# Substitutions in a minibinder against a Bradyrhizobium DUF3320 protein

The target is a DUF3320 domain-containing protein from Bradyrhizobium, possibly represented here by a single domain. Its site spans helices and loops and is addressed by a 92-residue minibinder.

Target sequence: MKAAPASVAQPDRDRFYDVGYRGTLRSMVDHVVETEGPIYFDVLVDRIARAHGCMRSGETVQKIVASSLGRNRFPTTNEGEREVIWPQDAAERSLSPYRGAGGRDHGGIPLPELAGLVGLLRSAGLEETEEIIRGMQEHFGLGRLAASTRERFEEAVAAAN

Starting binder: SLSIEEKIDLLEERYERLEDYFDIVLDIDRDEDNVSILFISYNDDFENGGFDDDDDDFGFQITVPKDNEELLEKILRRINRIFDRLEERLAQ

A model of the two together, with the target as the first chain:
């Protein structure tokens, strides 16, 4: 489920770069992390930017979102170069319940949550890795399974073990 | 003496070193006629006490014609002074 920054405060694109807008941005960032976390930082930036009228997610926008996020306020993990931001009360950082696609692209869902989807598919009776991968493909509505996507689903299967 | 461009380059080098330790944003963009400067300093550093955040918060956004070097130098000096204070906090 995609979080909605506008639900906690009125986005104001003209004030995005004002130092006085930081409190508003922080409340939006906190809402996204607590609602949609675990979340990739690049996806968090996208949520904030789109709420402000599809602003470009350039380096300065990323820095402002990172500043609003703050150092050490939320647990973090890494998937290679992608940082994953966790809700403040996350007990484990290796597995997360799957929250449904909710309009999210499969490449924007961190591996711990994809492993949660694998768990759900296993509970539904899918046992073999190939069955689970095809179940994931169908779940996300993918007509063709690109090699990189298959590899990622295989990583999720492994993480669920 | 240093040109405005050289002063901007030096300021950006200071910024890159300081942004690892402080919650600051510096963005200097140049077009054909103007220099646009965005600077924000947030004070959320718990290692420095963090109790007087409102006194240290500072930000501005300004666009200055390239030929107004007097104003540009004034703005760069202001930011450098803020960076001097941040470096003093690191030396603590």

The target's helices contribute V19, R22, E59, T60, K63, I64 and S67 to the site, and its loops contribute Y17, D18, G58 and R71. Below, residues belong to the binder unless identified as the target's. All structures and binding outcomes are computed predictions, not assay measurements.

Each design is built on and compared with the reference, the best design so far, initially the starting binder.

## F22Y, Y42F and D44N

With F22Y, Y42F and D44N, the design is a poorer predicted binder. In the reference loops, Y42 rests against target V19, R22 and S67, D44 forms a salt bridge with target R22, and F22 has no stable partner. Neutralizing D44 may cost that bridge, but the variant cannot be placed reliably.

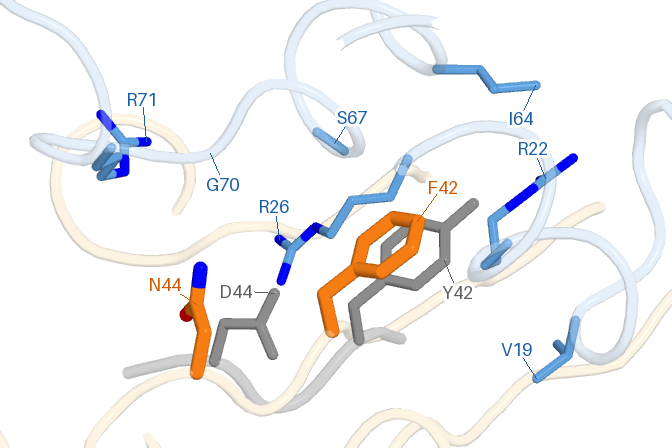
Y42F and D44N near target V19, R22 and S67, with old side chains gray, new ones orange and target residues blue. In every panel, a dashed line is a polar contact in that particular model; some don't hold up in repeat predictions, and the text doesn't count them.

## D23V and Y42A

The pair D23V and Y42A underperforms in silico. Loop residue D23 originally pairs with target R22 and hydrogen-bonds to target S67. Valine's side chain can do neither, and alanine lacks the Y42 ring, which may explain why no dependable pose emerges.

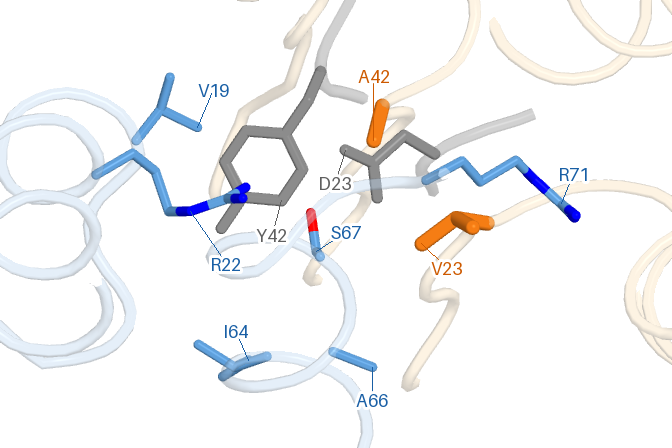
D23V and Y42A beside target V19, R22 and S67.

## Y42A and F58T

Combining Y42A with F58T is predicted to destabilize the complex. Both loop aromatics lie by target V19, although F58 only grazes it. Their replacement plausibly uncovers this hydrophobic side chain, but the new arrangement is uncertain.

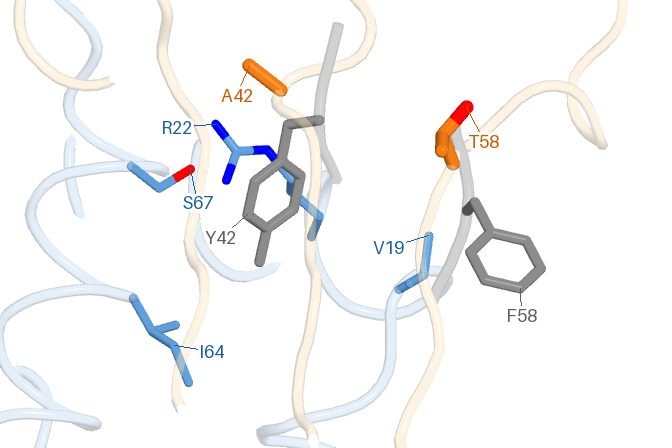
Y42A and F58T around target V19 and R22.

## D27A, D29E and G59Q

D27A, D29E and G59Q give a better predicted binder, which becomes the reference. On the first strand, A27 keeps the packing of D27 against target T60 but gives up its hydrogen bond. Where D29 has no lasting contact, the longer E29 hydrogen-bonds to the backbone and side chain of target T60. On the third strand, G59 merely brushes target V19, whereas Q59 bonds to the backbone of target Y17 and V19 and packs against target D18 and V19.

The binder also shifts: the L26 backbone gains a hydrogen bond to target K63 as Y15 loses one, and target S67 loses its bond to D23 and its packing with Y42. The new bonds probably outweigh these losses, though no substitution can be credited alone.

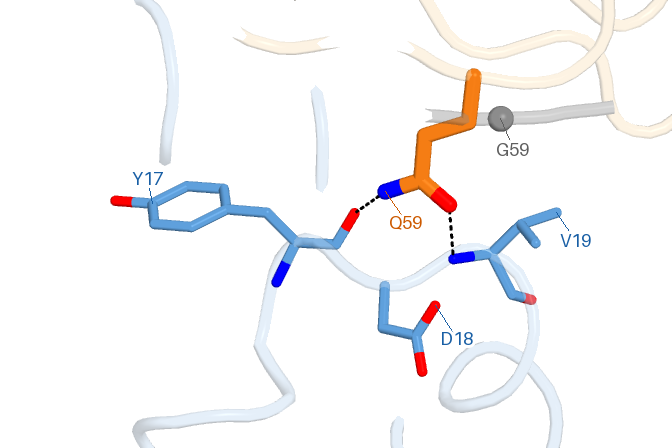
G59Q alongside target Y17, D18 and V19.

## I40L and Q61R

The design carrying I40L and Q61R outperforms the reference in silico, and both are retained. On the second strand, L40 preserves packing against target V19. On the third, R61 lies against target Y17, which Q61 scarcely reaches; arginine's long chain and flat cationic end may suit that ring. E29 gains packing and a backbone hydrogen bond at target E59, and L38 meets target T60, while Q59 loses its bond to target Y17 and its packing on target D18.

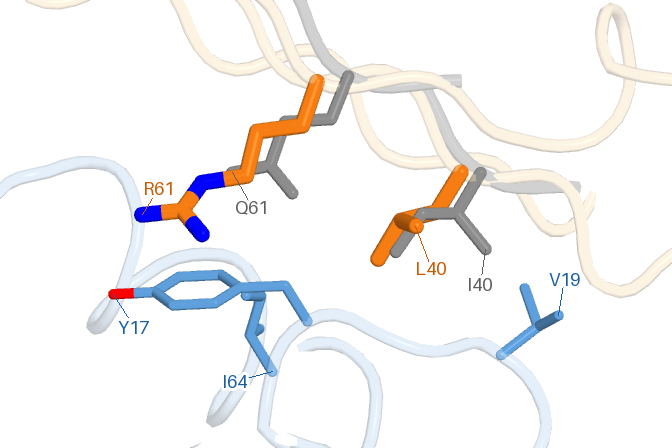
I40L and Q61R with target Y17, V19 and I64.

## L26Q and A27Y

L26Q with A27Y produces a far poorer predicted binder. The reference strand runs close to the target, with the L26 backbone bonded to target K63 and A27 against target T60. Tyrosine may be too large for this gap, although no trustworthy pose confirms it.

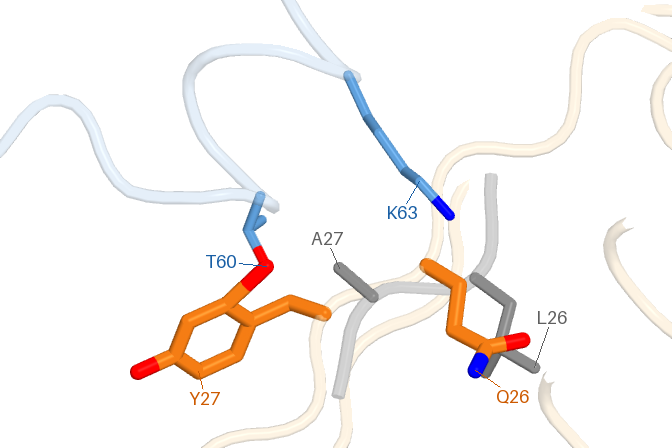
L26Q and A27Y facing target T60 and K63.

## Y15D, A27E and R61Y

Together, Y15D, A27E and R61Y are predicted to destabilize the complex greatly, leaving its geometry unresolved. Helical Y15 only skims target K63, so the likelier causes are a charge forced into the space A27 occupies against target T60, or loss of the arginine on target Y17.

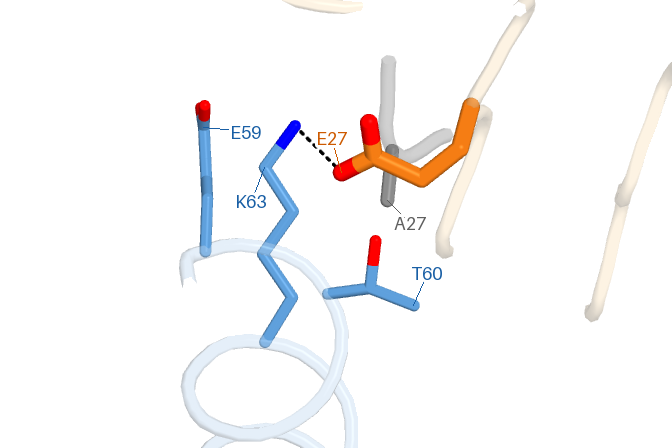
A27E near target E59, T60 and K63.

## A27E, S41A and Y42W

A27E, S41A and Y42W underperform severely in silico, with no reliable placement. Strand residue S41 hardly contacts target V19. Glutamate may crowd target T60, and tryptophan may not fit where Y42 meets target V19 and R22.

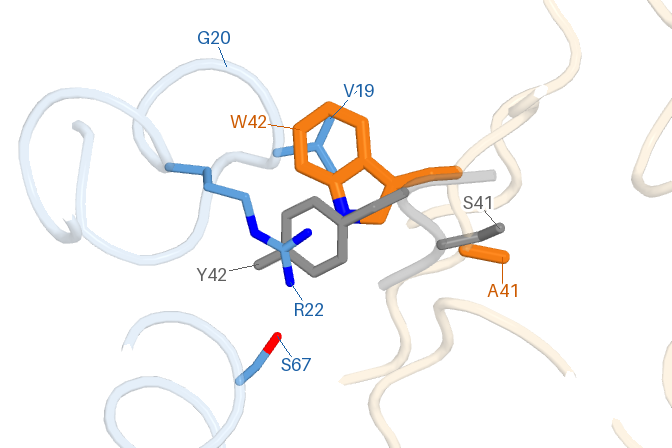
Y42W and S41A, laid onto the reference pose, near target V19, R22 and S67.

## E29D and Y42E

Introducing E29D and Y42E makes a much poorer predicted binder, whose pose is uncertain. The shorter aspartate may miss the hydrogen bonds E29 makes with target E59 and T60. Glutamate at 42 could in principle pair with target R22, but sacrifices the ring covering target V19.

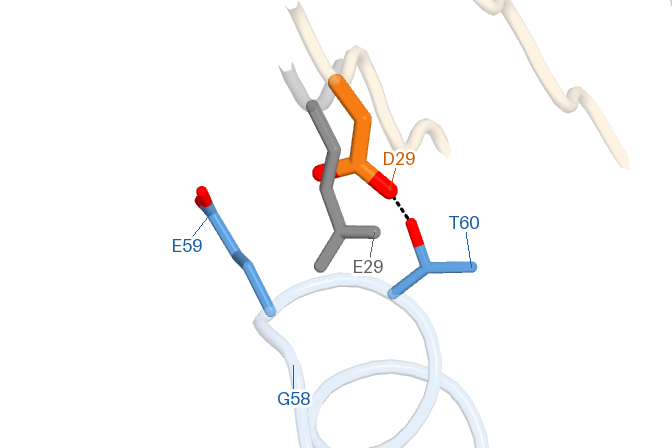
E29D beside target G58, E59 and T60.

## I28V, L40A and Y42F

The I28V, L40A and Y42F design underperforms by a wide margin in silico. Strand position 28 remains at the fringe of target E59, and F42 keeps tyrosine's packing on target V19 and R22. A40, however, nearly loses target V19, while L38 disengages from target Y17 and T60 and E29 stops packing on target E59. Q59 regains its bond to the target Y17 backbone, but reduced hydrophobic packing appears to dominate.

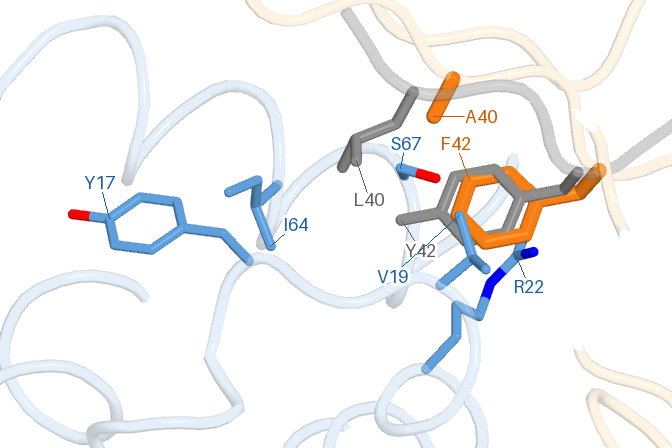
L40A and Y42F with target Y17, V19, R22 and I64.

## Y15F, L38G and L40Y

Y15F, L38G and L40Y are predicted to destabilize the complex strongly, and no clear pose results. Y15 is peripheral, but the two leucines cover target Y17, V19, T60 and I64. Glycine removes a side chain and may loosen the strand, while tyrosine may overfill the space beside target V19.

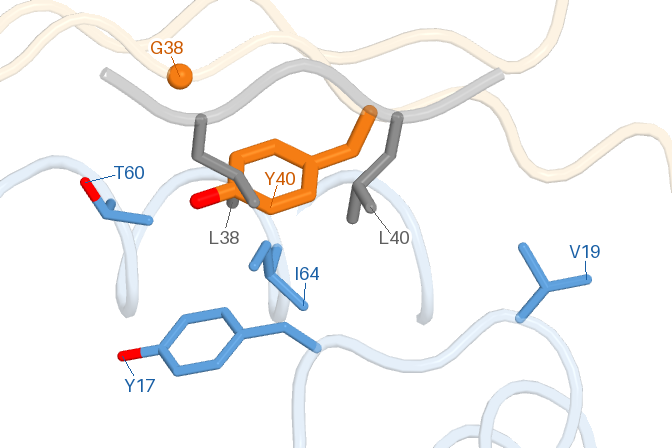
L38G and L40Y among target Y17, V19, T60 and I64.

## D23Y, V25Q and R61Y

With D23Y, V25Q and R61Y, the design is a far poorer predicted binder. It gives up the acid that pairs with target R22 and the arginine on target Y17, and puts a polar group where strand residue V25 grazes target K63 and S67. Any of these could matter, and the new contacts cannot be assigned.

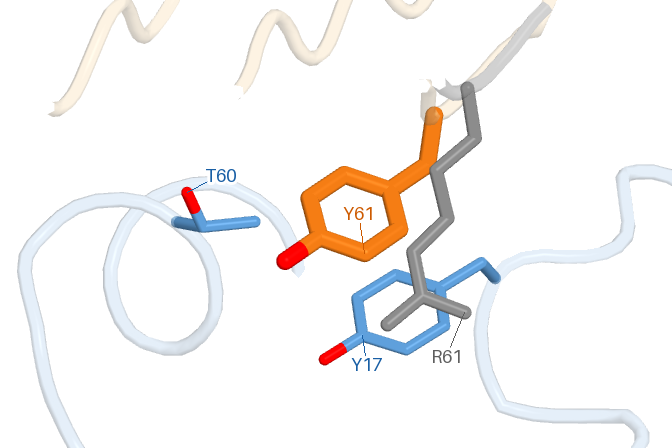
R61Y near target Y17 and T60.

## D20K, L38T and D53E

D20K, L38T and D53E are predicted to stabilize the complex and are carried forward. In the first helix, K20 forfeits the salt bridge between D20 and target R71. T38 keeps leucine's contact with target T60 but not with target Y17 or I64, and loop position 53 has no steady partner before or after. These local changes do not explain the gain. It may be indirect, since D23 recovers its bond to target S67 and V25 packs against target K63.

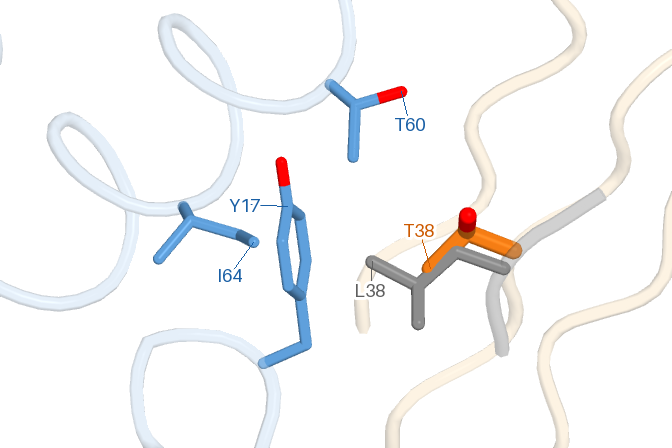
L38T with target Y17, T60 and I64.

## V25F, L26W and R61F

The combination of V25F, L26W and R61F underperforms heavily in silico and cannot be positioned with confidence. Large rings may disrupt the approach to target K63, which involves V25 packing and the L26 backbone bond. Phenylalanine also removes the cation beside target Y17.

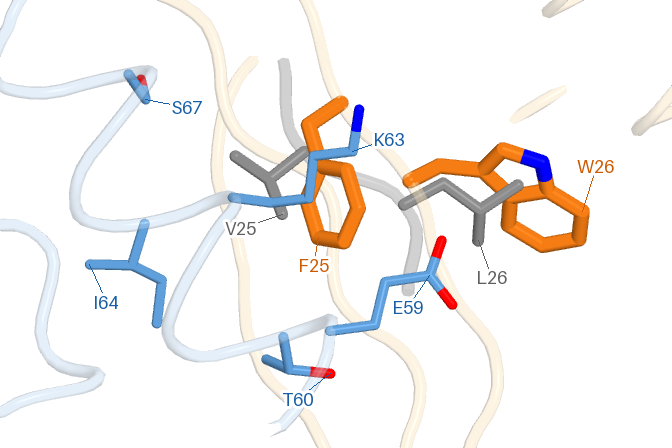
V25F and L26W near target T60, K63 and S67.

## L40I, S41Q and Q59E

L40I, S41Q and Q59E yield a poorer predicted binder. Position 40 keeps target I64 but exchanges target V19 for target Y17, and position 41 stays marginal. Binder E59 packs on target V19, as glutamine does, and bonds to its backbone, but brings negative charge against target D18. That repulsion or the altered packing may be responsible.

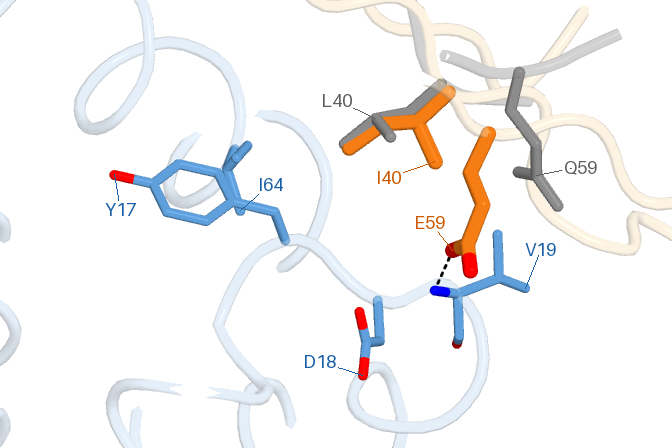
Q59E and L40I beside target Y17, D18, V19 and I64.

## Y15Q, A27Y and E29R

Y15Q, A27Y and E29R are predicted to destabilize the complex severely, without a credible pose. Y15 has little contact to lose, but tyrosine again adds bulk by target T60, and arginine's side chain cannot accept the hydrogen bonds E29 takes from the backbone of target E59 and T60.

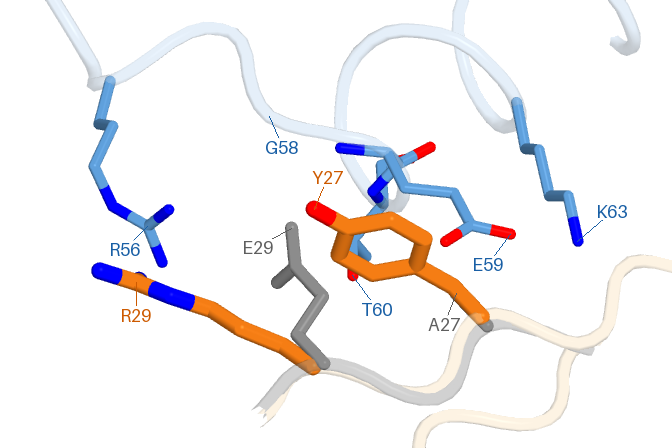
E29R and A27Y, laid onto the reference pose, near target E59, T60 and K63.

## E47P and I75V

The design with E47P and I75V outperforms the reference in silico and replaces it. Loop residue E47 only brushes target V19, and neither P47 nor either residue at 75, in the second helix, makes steady contact. The contacts do not explain the result, although proline might stiffen the loop.

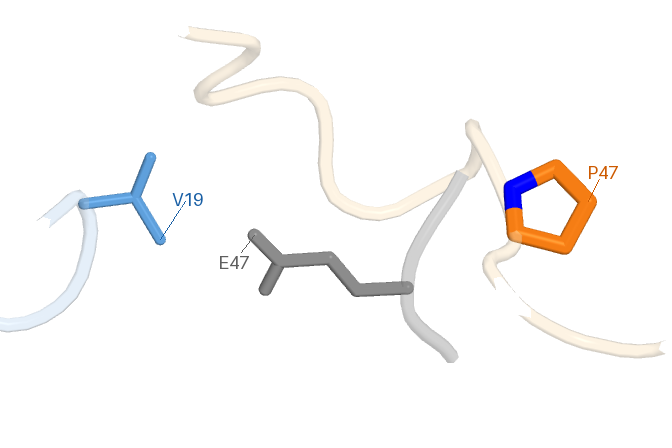
E47P with target V19.

## The resulting binder and the target's preferences

This last design is the best overall and a far better predicted binder than the start, with a confidently modelled interface. It carries D20K, D27A, D29E, L38T, I40L, E47P, D53E, G59Q, Q61R and I75V.

Final binder: SLSIEEKIDLLEERYERLEKYFDIVLAIERDEDNVSITFLSYNDDFPNGGFDEDDDDFQFRITVPKDNEELLEKVLRRINRIFDRLEERLAQ

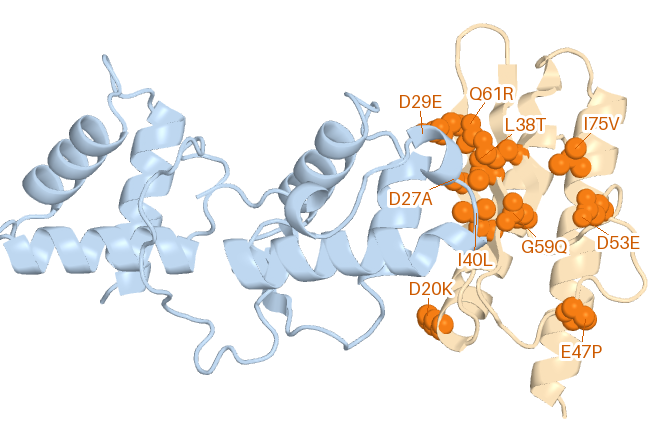
The final complex, with the target pale blue, the binder pale orange and side chains that differ from the start as orange spheres.

Because substitutions come in groups, preferences at single positions remain inferences. Along the first strand, the predictions favor compact V25 and the L26 backbone against target K63, small A27 against target T60, and glutamate at 29 to reach the backbone of target E59 and T60. Nearby, threonine suffices at 38. Around target V19, they favor leucine at 40, aromatic Y42 and F58, and neutral, hydrogen-bonding Q59. On the flanks, they favor an acid at 23 for target R22 and S67, and arginine at 61 for target Y17.

They disfavor designs that add bulk at 25 to 27, shorten or reverse the charge of E29, strip the side chain at 38, 40 or 42, put an aromatic at 61, or place an acid beside target D18.